# Fitting a helical minibinder to a UPF0033 domain

The target, a UPF0033 domain-containing protein from Sphingomonadaceae, poses a problem of mixed chemistry. A tryptophan and small nonpolar side chains lie among arginines, a lysine and exposed backbone groups, so a binder must cover greasy surface while accommodating charge right beside it.

Target sequence: MVSGVVRIDARGMRCPWPAVRLAKALRGGATSVTVIADDPQAPTELASVATAANAKMEIVLDEVYPTFVVTLR

Starting 80-residue binder: SDEEFERISETLLRVMLAAAGASGDDLERYVSVGRRNPEAWLAIFDRGEDEAEKVTSPAEQDELAKRTAKEIIRLIKELQ

Computed backbone of the complex, before any changes:
């Protein structure tokens, strides 16, 4: 995927690593990041990073795995 | 923006230290010191994340998080 839109497959990763990956993508200039994460703590930590970035976090309802879309603005 | 970078960096520090068991006054003290030089411990995050992608065991990922947090705390103590 070109710069600006990034997908992160964080299935099997434990806290805090999915949040670290999201933050790394946002620092790198991504404007929309889709994260797949199955750690029970991931939603809380991903939300914290999204809030810090002044970004919107949405949960994708029709996916088999928990999927979060974080979009700047 | 520089402000967003700083907020994201501080959030990562809080998340990492909390995962390693820091809370309350200790957490806030470490965050306060770390705020002054975020680039130093961000490099520690980057190395830790690279390794986390290579290990498949939850126990190894948890141990890696603890080691990474210990490195960051050691750096913060040197800054005090």
């Amino acid at each position: 995927m070109v710069s600006g839109v990034v997908r992160i497959d964080a299935r099997g990763m434990r806290c805090p690593w999915p949040a670290v990956r999201l933050a790394k993508a946002l620092r790198g200039g991504a404007t929309s990041v889709t994260v797949i994460a199955d750690d029970p703590q991931a939603p809380t930590e991903l939300a914290s990073v999204a809030t810090a970035a002044n970004a919107k976090m949405e949960i994708v309802l029709d996916e088999v795995y928990p999927t979060f879309v974080v979009t700047l603005r | 923006s520089d402000e967003e970078f700083e907020r994201i960096s501080e959030t990562l520090l809080r998340v990492m230290l909390a995962a390693a068991g820091a809370s309350g006054d200790d957490l806030e003290r470490y965050v306060s010191v770390g705020r002054r030089n975020p680039e130093a411990w961000l490099a520690i995050f980057d190395r830790g994340e690279d390794e986390a992608e290579k290990v498949t065991s939850p126990a190894e990922q948890d141990e890696l998080a603890k080691r990474t947090a210990k490195e960051i705390i050691r750096l913060i103590k040197e800054l005090q």

All structures and changes in binding here are computed predictions, not measurements. Each variant is built on the current lead, the best design up to that point, and compared with it.

## F to L at position 45

Binder F45, in helix 3, rests on target V20. Judged against the starting design, leucine is predicted to improve binding, and it is carried forward. L45 still meets V20, while binder Q61 loses a hydrogen bond to the target's G12 backbone. These contacts do not explain the gain.

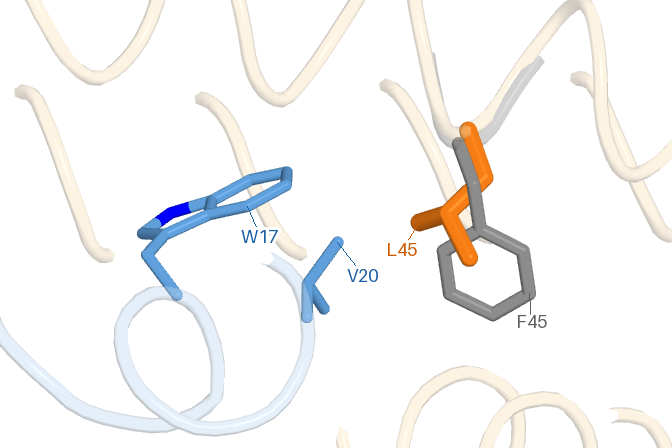
F to L at position 45 beside target W17 and V20, with the old side chain gray, the new one orange and target residues blue. Each close-up shows one of several predicted models, with close polar atoms joined by dashes; the text follows the consensus of the predictions, so the two can differ.

## R to I at position 7, G to H at 48, A to W at 52

Binder R7, in helix 1, hydrogen-bonds to the backbone of target A52. In helix 3, G48 grazes target W17 and A52 lies against it. Together the mutations hurt predicted binding. I7 loses the hydrogen bond and H48 finds no steady partner. W52 spreads over target M13, W17 and R21, while binder E49 loses its packing, suggesting crowding.

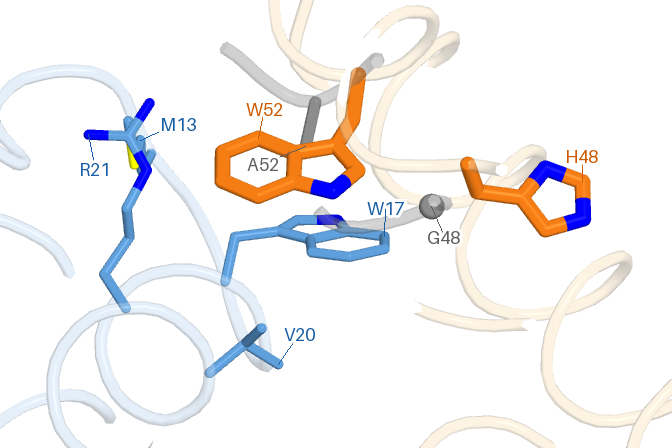
A to W at position 52 and G to H at 48, with target M13, W17, V20 and R21.

## L to R at position 42, D to H at 46, L to A at 64

In binder helix 3, L42 brushes target R27 and D46 forms a salt bridge with it; L64, in helix 4, covers target W17. Modelled binding comes out weaker than for the current lead. R42 brings positive charge near R27, H46 drops the bridge, and A64 hardly reaches W17. Repulsion and lost packing could both contribute.

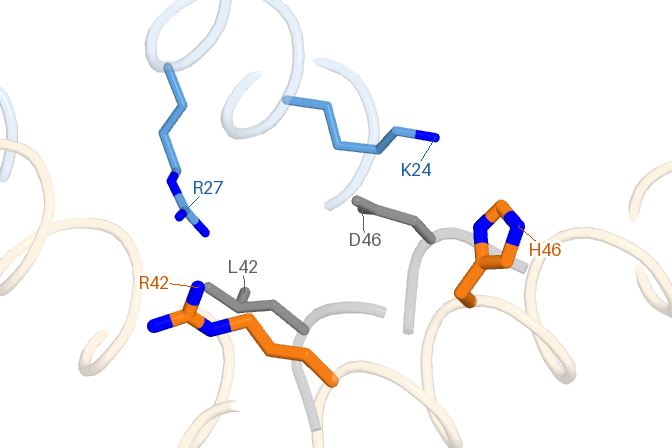
D to H at position 46 and L to R at 42, with target K24 and R27.

## L to Y at position 12

Binder L12, in helix 1, sits on target V20 and A23. With tyrosine, the variant is expected to fall short of the current lead. Y12 hydrogen-bonds to the A23 backbone but leaves V20, and the polar contact apparently cannot replace a close aliphatic fit.

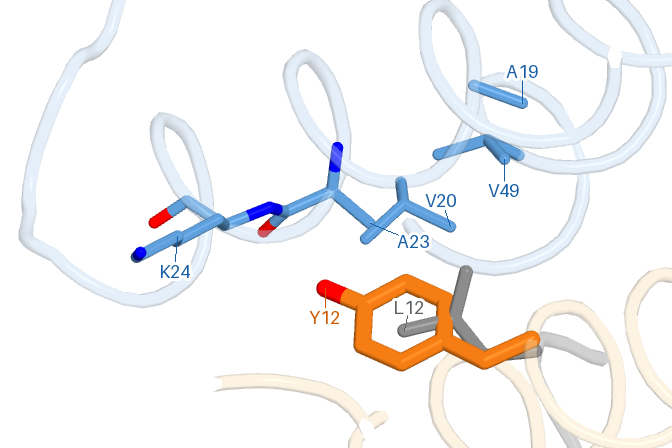
L to Y at position 12, with target A19, V20, A23, K24 and V49.

## M to Y at position 16

Binder M16, in helix 1, touches target P16. Tyrosine confers diminished binding in the model. The ring adds contact with target W17, but binder V15 and A65 both lose P16. Flexible methionine probably shares this space better.

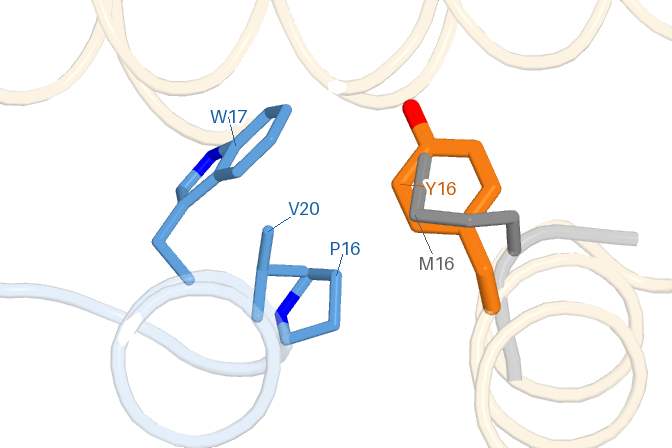
M to Y at position 16, with target P16, W17 and V20.

## R to G at position 7, D to V at 46

Binder R7 bonds to the backbone of target A52, and binder D46 pairs with target R27. The mutations neither help nor hurt predicted binding, so the lead stands. Both polar links disappear, though binder E49 and Q61 gain packing. The links may be worth little, since water competes for exposed polar groups.

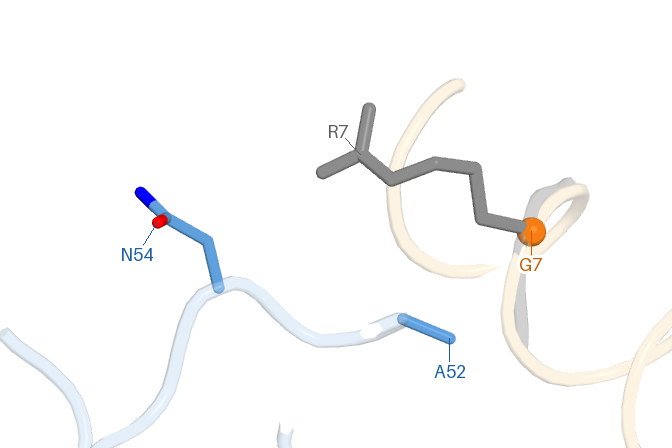
R to G at position 7, with target A52 and N54.

## R to K at position 7, L to F at 64

Binder R7 packs and hydrogen-bonds at target A52, while binder L64 lies on target W17. Computed binding comes out weaker. K7 keeps only the packing, and F64 scarcely meets W17. Because glycine was tolerated at 7, suspicion falls on position 64, though neither mutation is isolated.

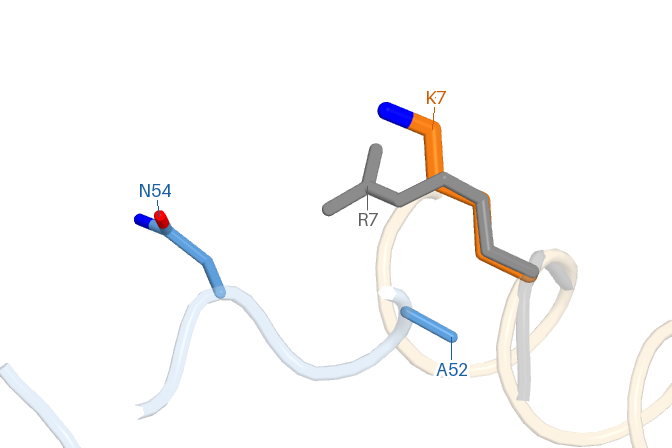
R to K at position 7, with target A52 and N54.

## T to V at position 68

Binder T68, in helix 4, contacts target W17. With valine, the variant is expected to equal the current lead and is not kept. The similarly shaped V68 makes the same contact, so the hydroxyl seems unimportant.

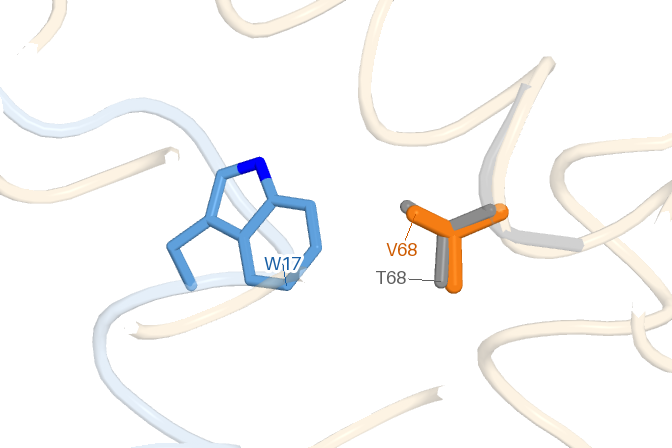
T to V at position 68, with target W17.

## G to S at position 48, D to L at 62

Binder G48 skims target W17, and D62, in helix 4, forms a salt bridge with target R14. The pair confers no appreciable change in predicted binding. S48 reaches W17 and L62 leans on R14, while binder Q61 and T68 lose packing. New nonpolar contact may offset the missing bridge.

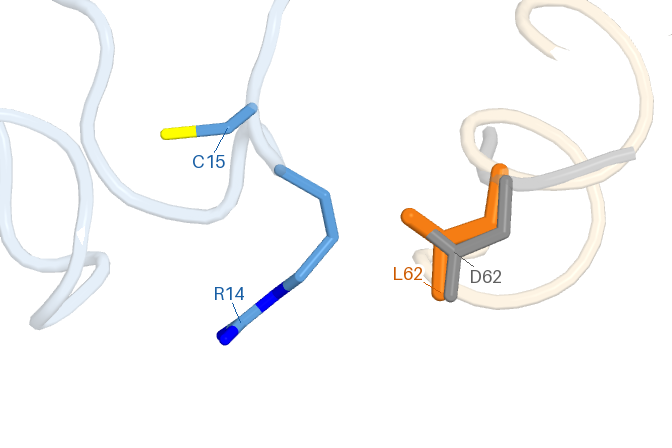
D to L at position 62, with target R14 and C15.

## F to R at position 5, G to L at 48, Q to V at 61

Binder F5, in helix 1, lies on target R27, and G48 grazes target W17. Q61, in helix 4, packs on target M13 and R14 and hydrogen-bonds to the backbone of R14 and, through a backbone link, to W17. The combination badly hurts predicted binding.

R5 largely leaves R27, and V61 keeps the W17 link but abandons M13 and R14. L48 reaches W17 as binder L45 loses target V20 and E49 loses W17. A weakened hold on the target loop and crowding along helix 3 are both plausible causes.

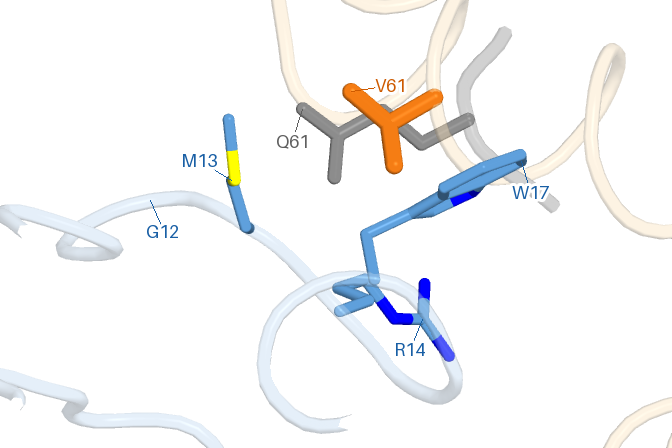
Q to V at position 61, with target G12, M13, R14 and W17.

## Q to R at position 61, L to F at 64

Binder Q61 holds target M13, R14 and W17, and binder L64 also meets W17. Modelled binding comes out weaker. F64 stays on W17 this time, but R61 shifts to target G12, and binder P58 loses R14. Arginine may be too long for glutamine's niche, although phenylalanine could share the blame.

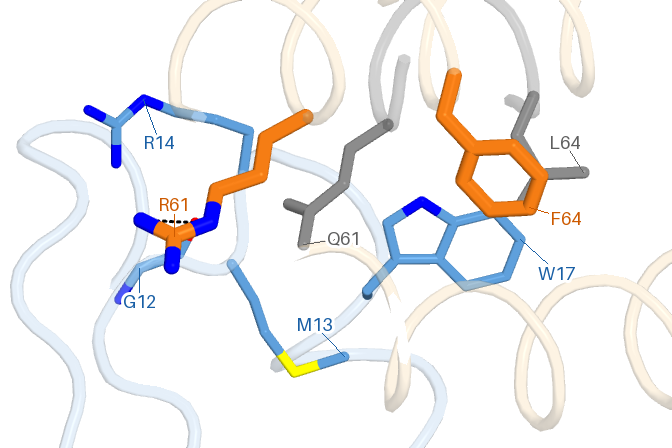
Q to R at position 61 and L to F at 64, with target G12, M13, R14 and W17.

## L to F at position 12, E to D at 49

Binder L12 covers target V20 and A23. E49, in helix 3, lies across target W17, V20 and R21, with salt bridges to R21 and K24. The variant is expected to fall far short of the current lead. F12 extends to target A19 and V49, while the shorter D49 keeps the bridges but loses W17. An oversized ring or a less covered tryptophan could be responsible.

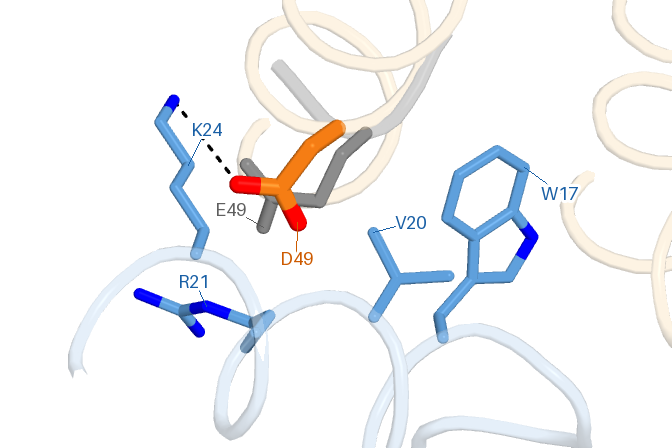
E to D at position 49, with target W17, V20, R21 and K24.

## L to M at position 45, E to Q at 53

In binder helix 3, L45 meets target V20 and E53 pairs with target R21. Judged against the current lead, predicted binding is essentially unchanged. M45 keeps V20, and Q53 rests on R21 without a salt bridge, suggesting that this charge is dispensable.

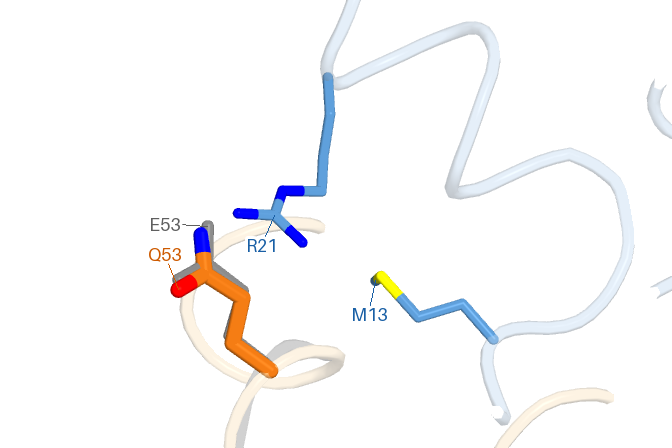
E to Q at position 53, with target M13 and R21.

## R to M at position 7, E to W at 53, T to V at 68

Binder R7, E53 and T68 contact target A52, R21 and W17, respectively. These mutations neither help nor hurt computed binding. M7 retains only packing and V68 drifts from W17. W53 trades the salt bridge for a broad contact with target I8, D9, A10, M13 and R21, so its extra surface either adds little or is offset by the losses.

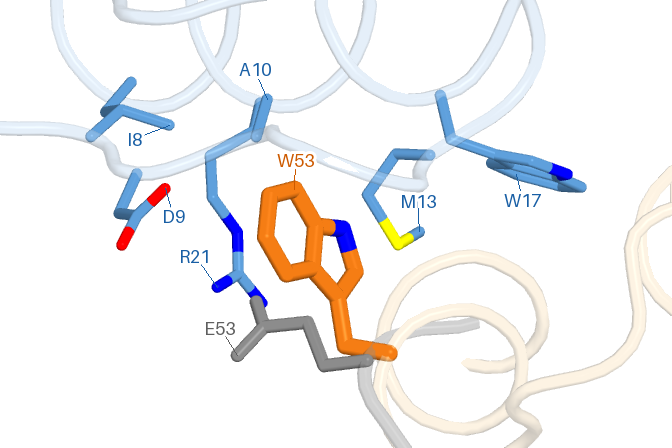
E to W at position 53, with target I8, D9, A10, M13, W17 and R21.

## A to V at position 22, G to A at 48

Binder A22 lies in a loop with no steady target contact, and G48 only brushes target W17. Predicted binding comes out stronger, and both mutations join the lead. V22 remains off the interface, while A48 settles against W17 and binder T68 loses it. Alanine's methyl plausibly fills a small gap and steadies helix 3, though V22 may help indirectly.

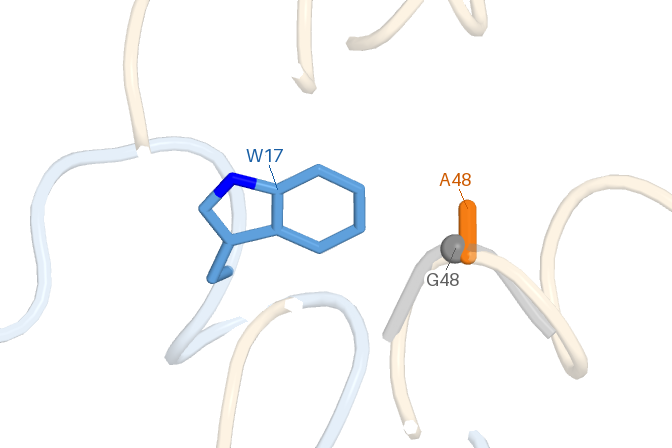
G to A at position 48, with target W17.

## E to R at position 4, E to L at 49

Binder E4, in helix 1, touches target A53. Binder E49 spans target W17, V20 and R21 and pairs with R21 and K24. The variant is expected to surpass the current lead, and replaces it.

R4 hydrogen-bonds to the A53 backbone and reaches target L72. L49 keeps the packing without the salt bridges. Leucine may cover this greasy patch without the cost of stripping water from a carboxylate, but the credit cannot be divided between the mutations.

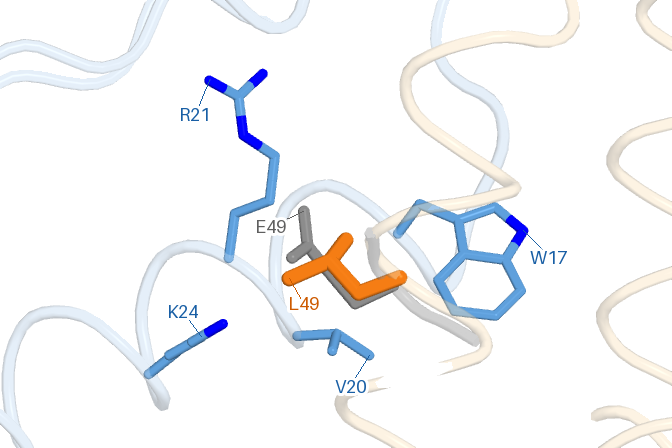
E to L at position 49, with target W17, V20, R21 and K24.

## L to Y at position 49, E to K at 53

Binder L49 covers target W17, V20 and R21, and binder E53 pairs with R21. The mutations confer diminished predicted binding. Y49 adds target M13, which K53 only skims after losing the bridge. Uncharged residues were tolerated at 53 in earlier leads, so positive charge near R21, or tyrosine's bulk, is a likelier cause than the lost bridge alone.

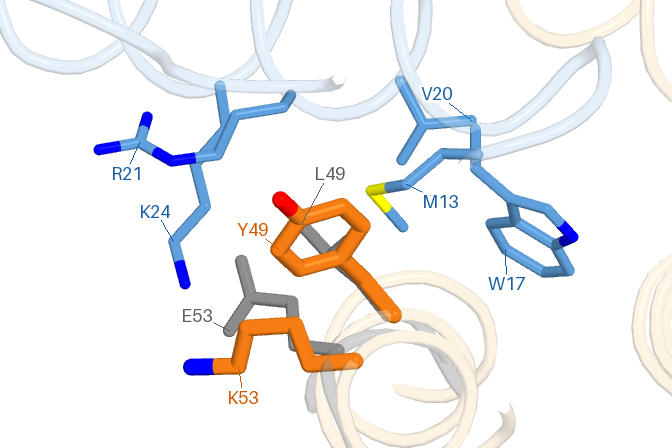
L to Y at position 49 and E to K at 53, with target M13, W17, V20, R21 and K24.

## A to L at position 48, L to W at 64

Binder A48 and L64 both lie against target W17. Enlarging them severely hurts modelled binding. W64 stays on W17, but L48 loses steady contact, binder L45 leaves W17 and V20, and L49 leaves W17. The added bulk appears to pry helix 3 from the target.

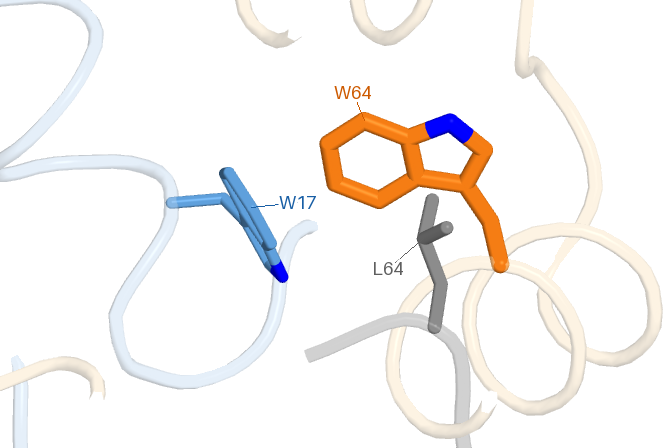
L to W at position 64, with target W17.

## F to K at position 5, S to A at 9, V to I at 15

In binder helix 1, F5 rests on target R27, S9 has no steady partner, and V15 touches target P16 and E45. Predicted binding comes out stronger, and all the mutations are kept. K5 still packs on R27, A9 stays off the interface and I15 retains only E45, while binder D46 loses its bridge to R27. The contacts offer no clear explanation; lysine and alanine may simply favor the helix.

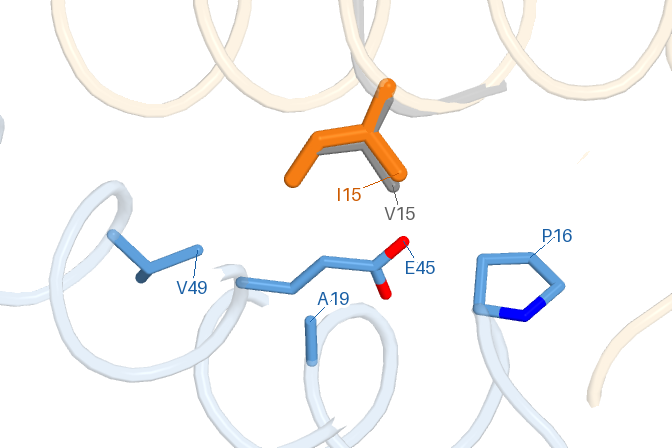
V to I at position 15, with target P16, A19, E45 and V49.

## The resulting design

The best design carries R4, K5, A9, I15, V22, L45, A48 and L49 as its changes. It is predicted to bind far better than the starting design, with a confidently modelled interface.

Final sequence: SDERKERIAETLLRIMLAAAGVSGDDLERYVSVGRRNPEAWLAILDRALDEAEKVTSPAEQDELAKRTAKEIIRLIKELQ

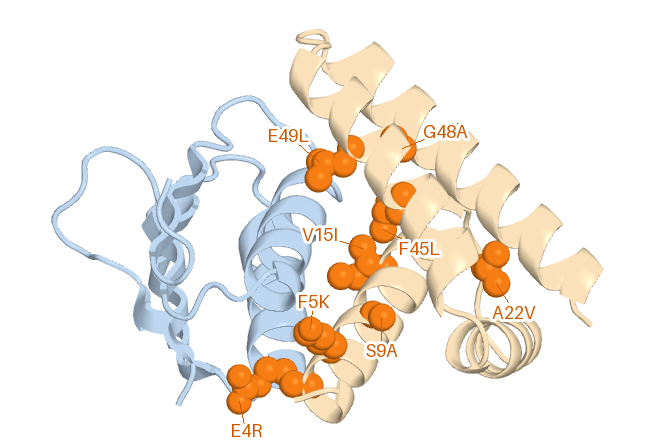
The final complex, with the target pale blue, the binder pale orange and side chains that differ from the start as orange spheres.

## What this target wants

The predictions favor a close, modestly sized nonpolar surface around target W17 and V20: leucine at binder positions 45, 49 and 64, and alanine at 48 and 52. Along helix 1, binder I8, L12 and M16 cover target A23, V20 and P16. The favored polar contacts involve target backbone, with binder Q61 at R14 and, less certainly, R4 at A53.

Salt bridges appear more negotiable, as variants without those from binder positions 46, 49, 53 or 62 hold level or improve in the model. Binder positions 7 and 68 also seem permissive.

The predictions argue against tyrosine at binder positions 12 and 16. With less certainty, because the mutations came in combination, they disfavor bulk at 48 and 52, tyrosine or aspartate at 49, replacement of Q61 or L64, and positive charge at 42 or 53 facing the target's arginines. Above all, they disfavor large side chains that gain contacts of their own while displacing their neighbors from the target.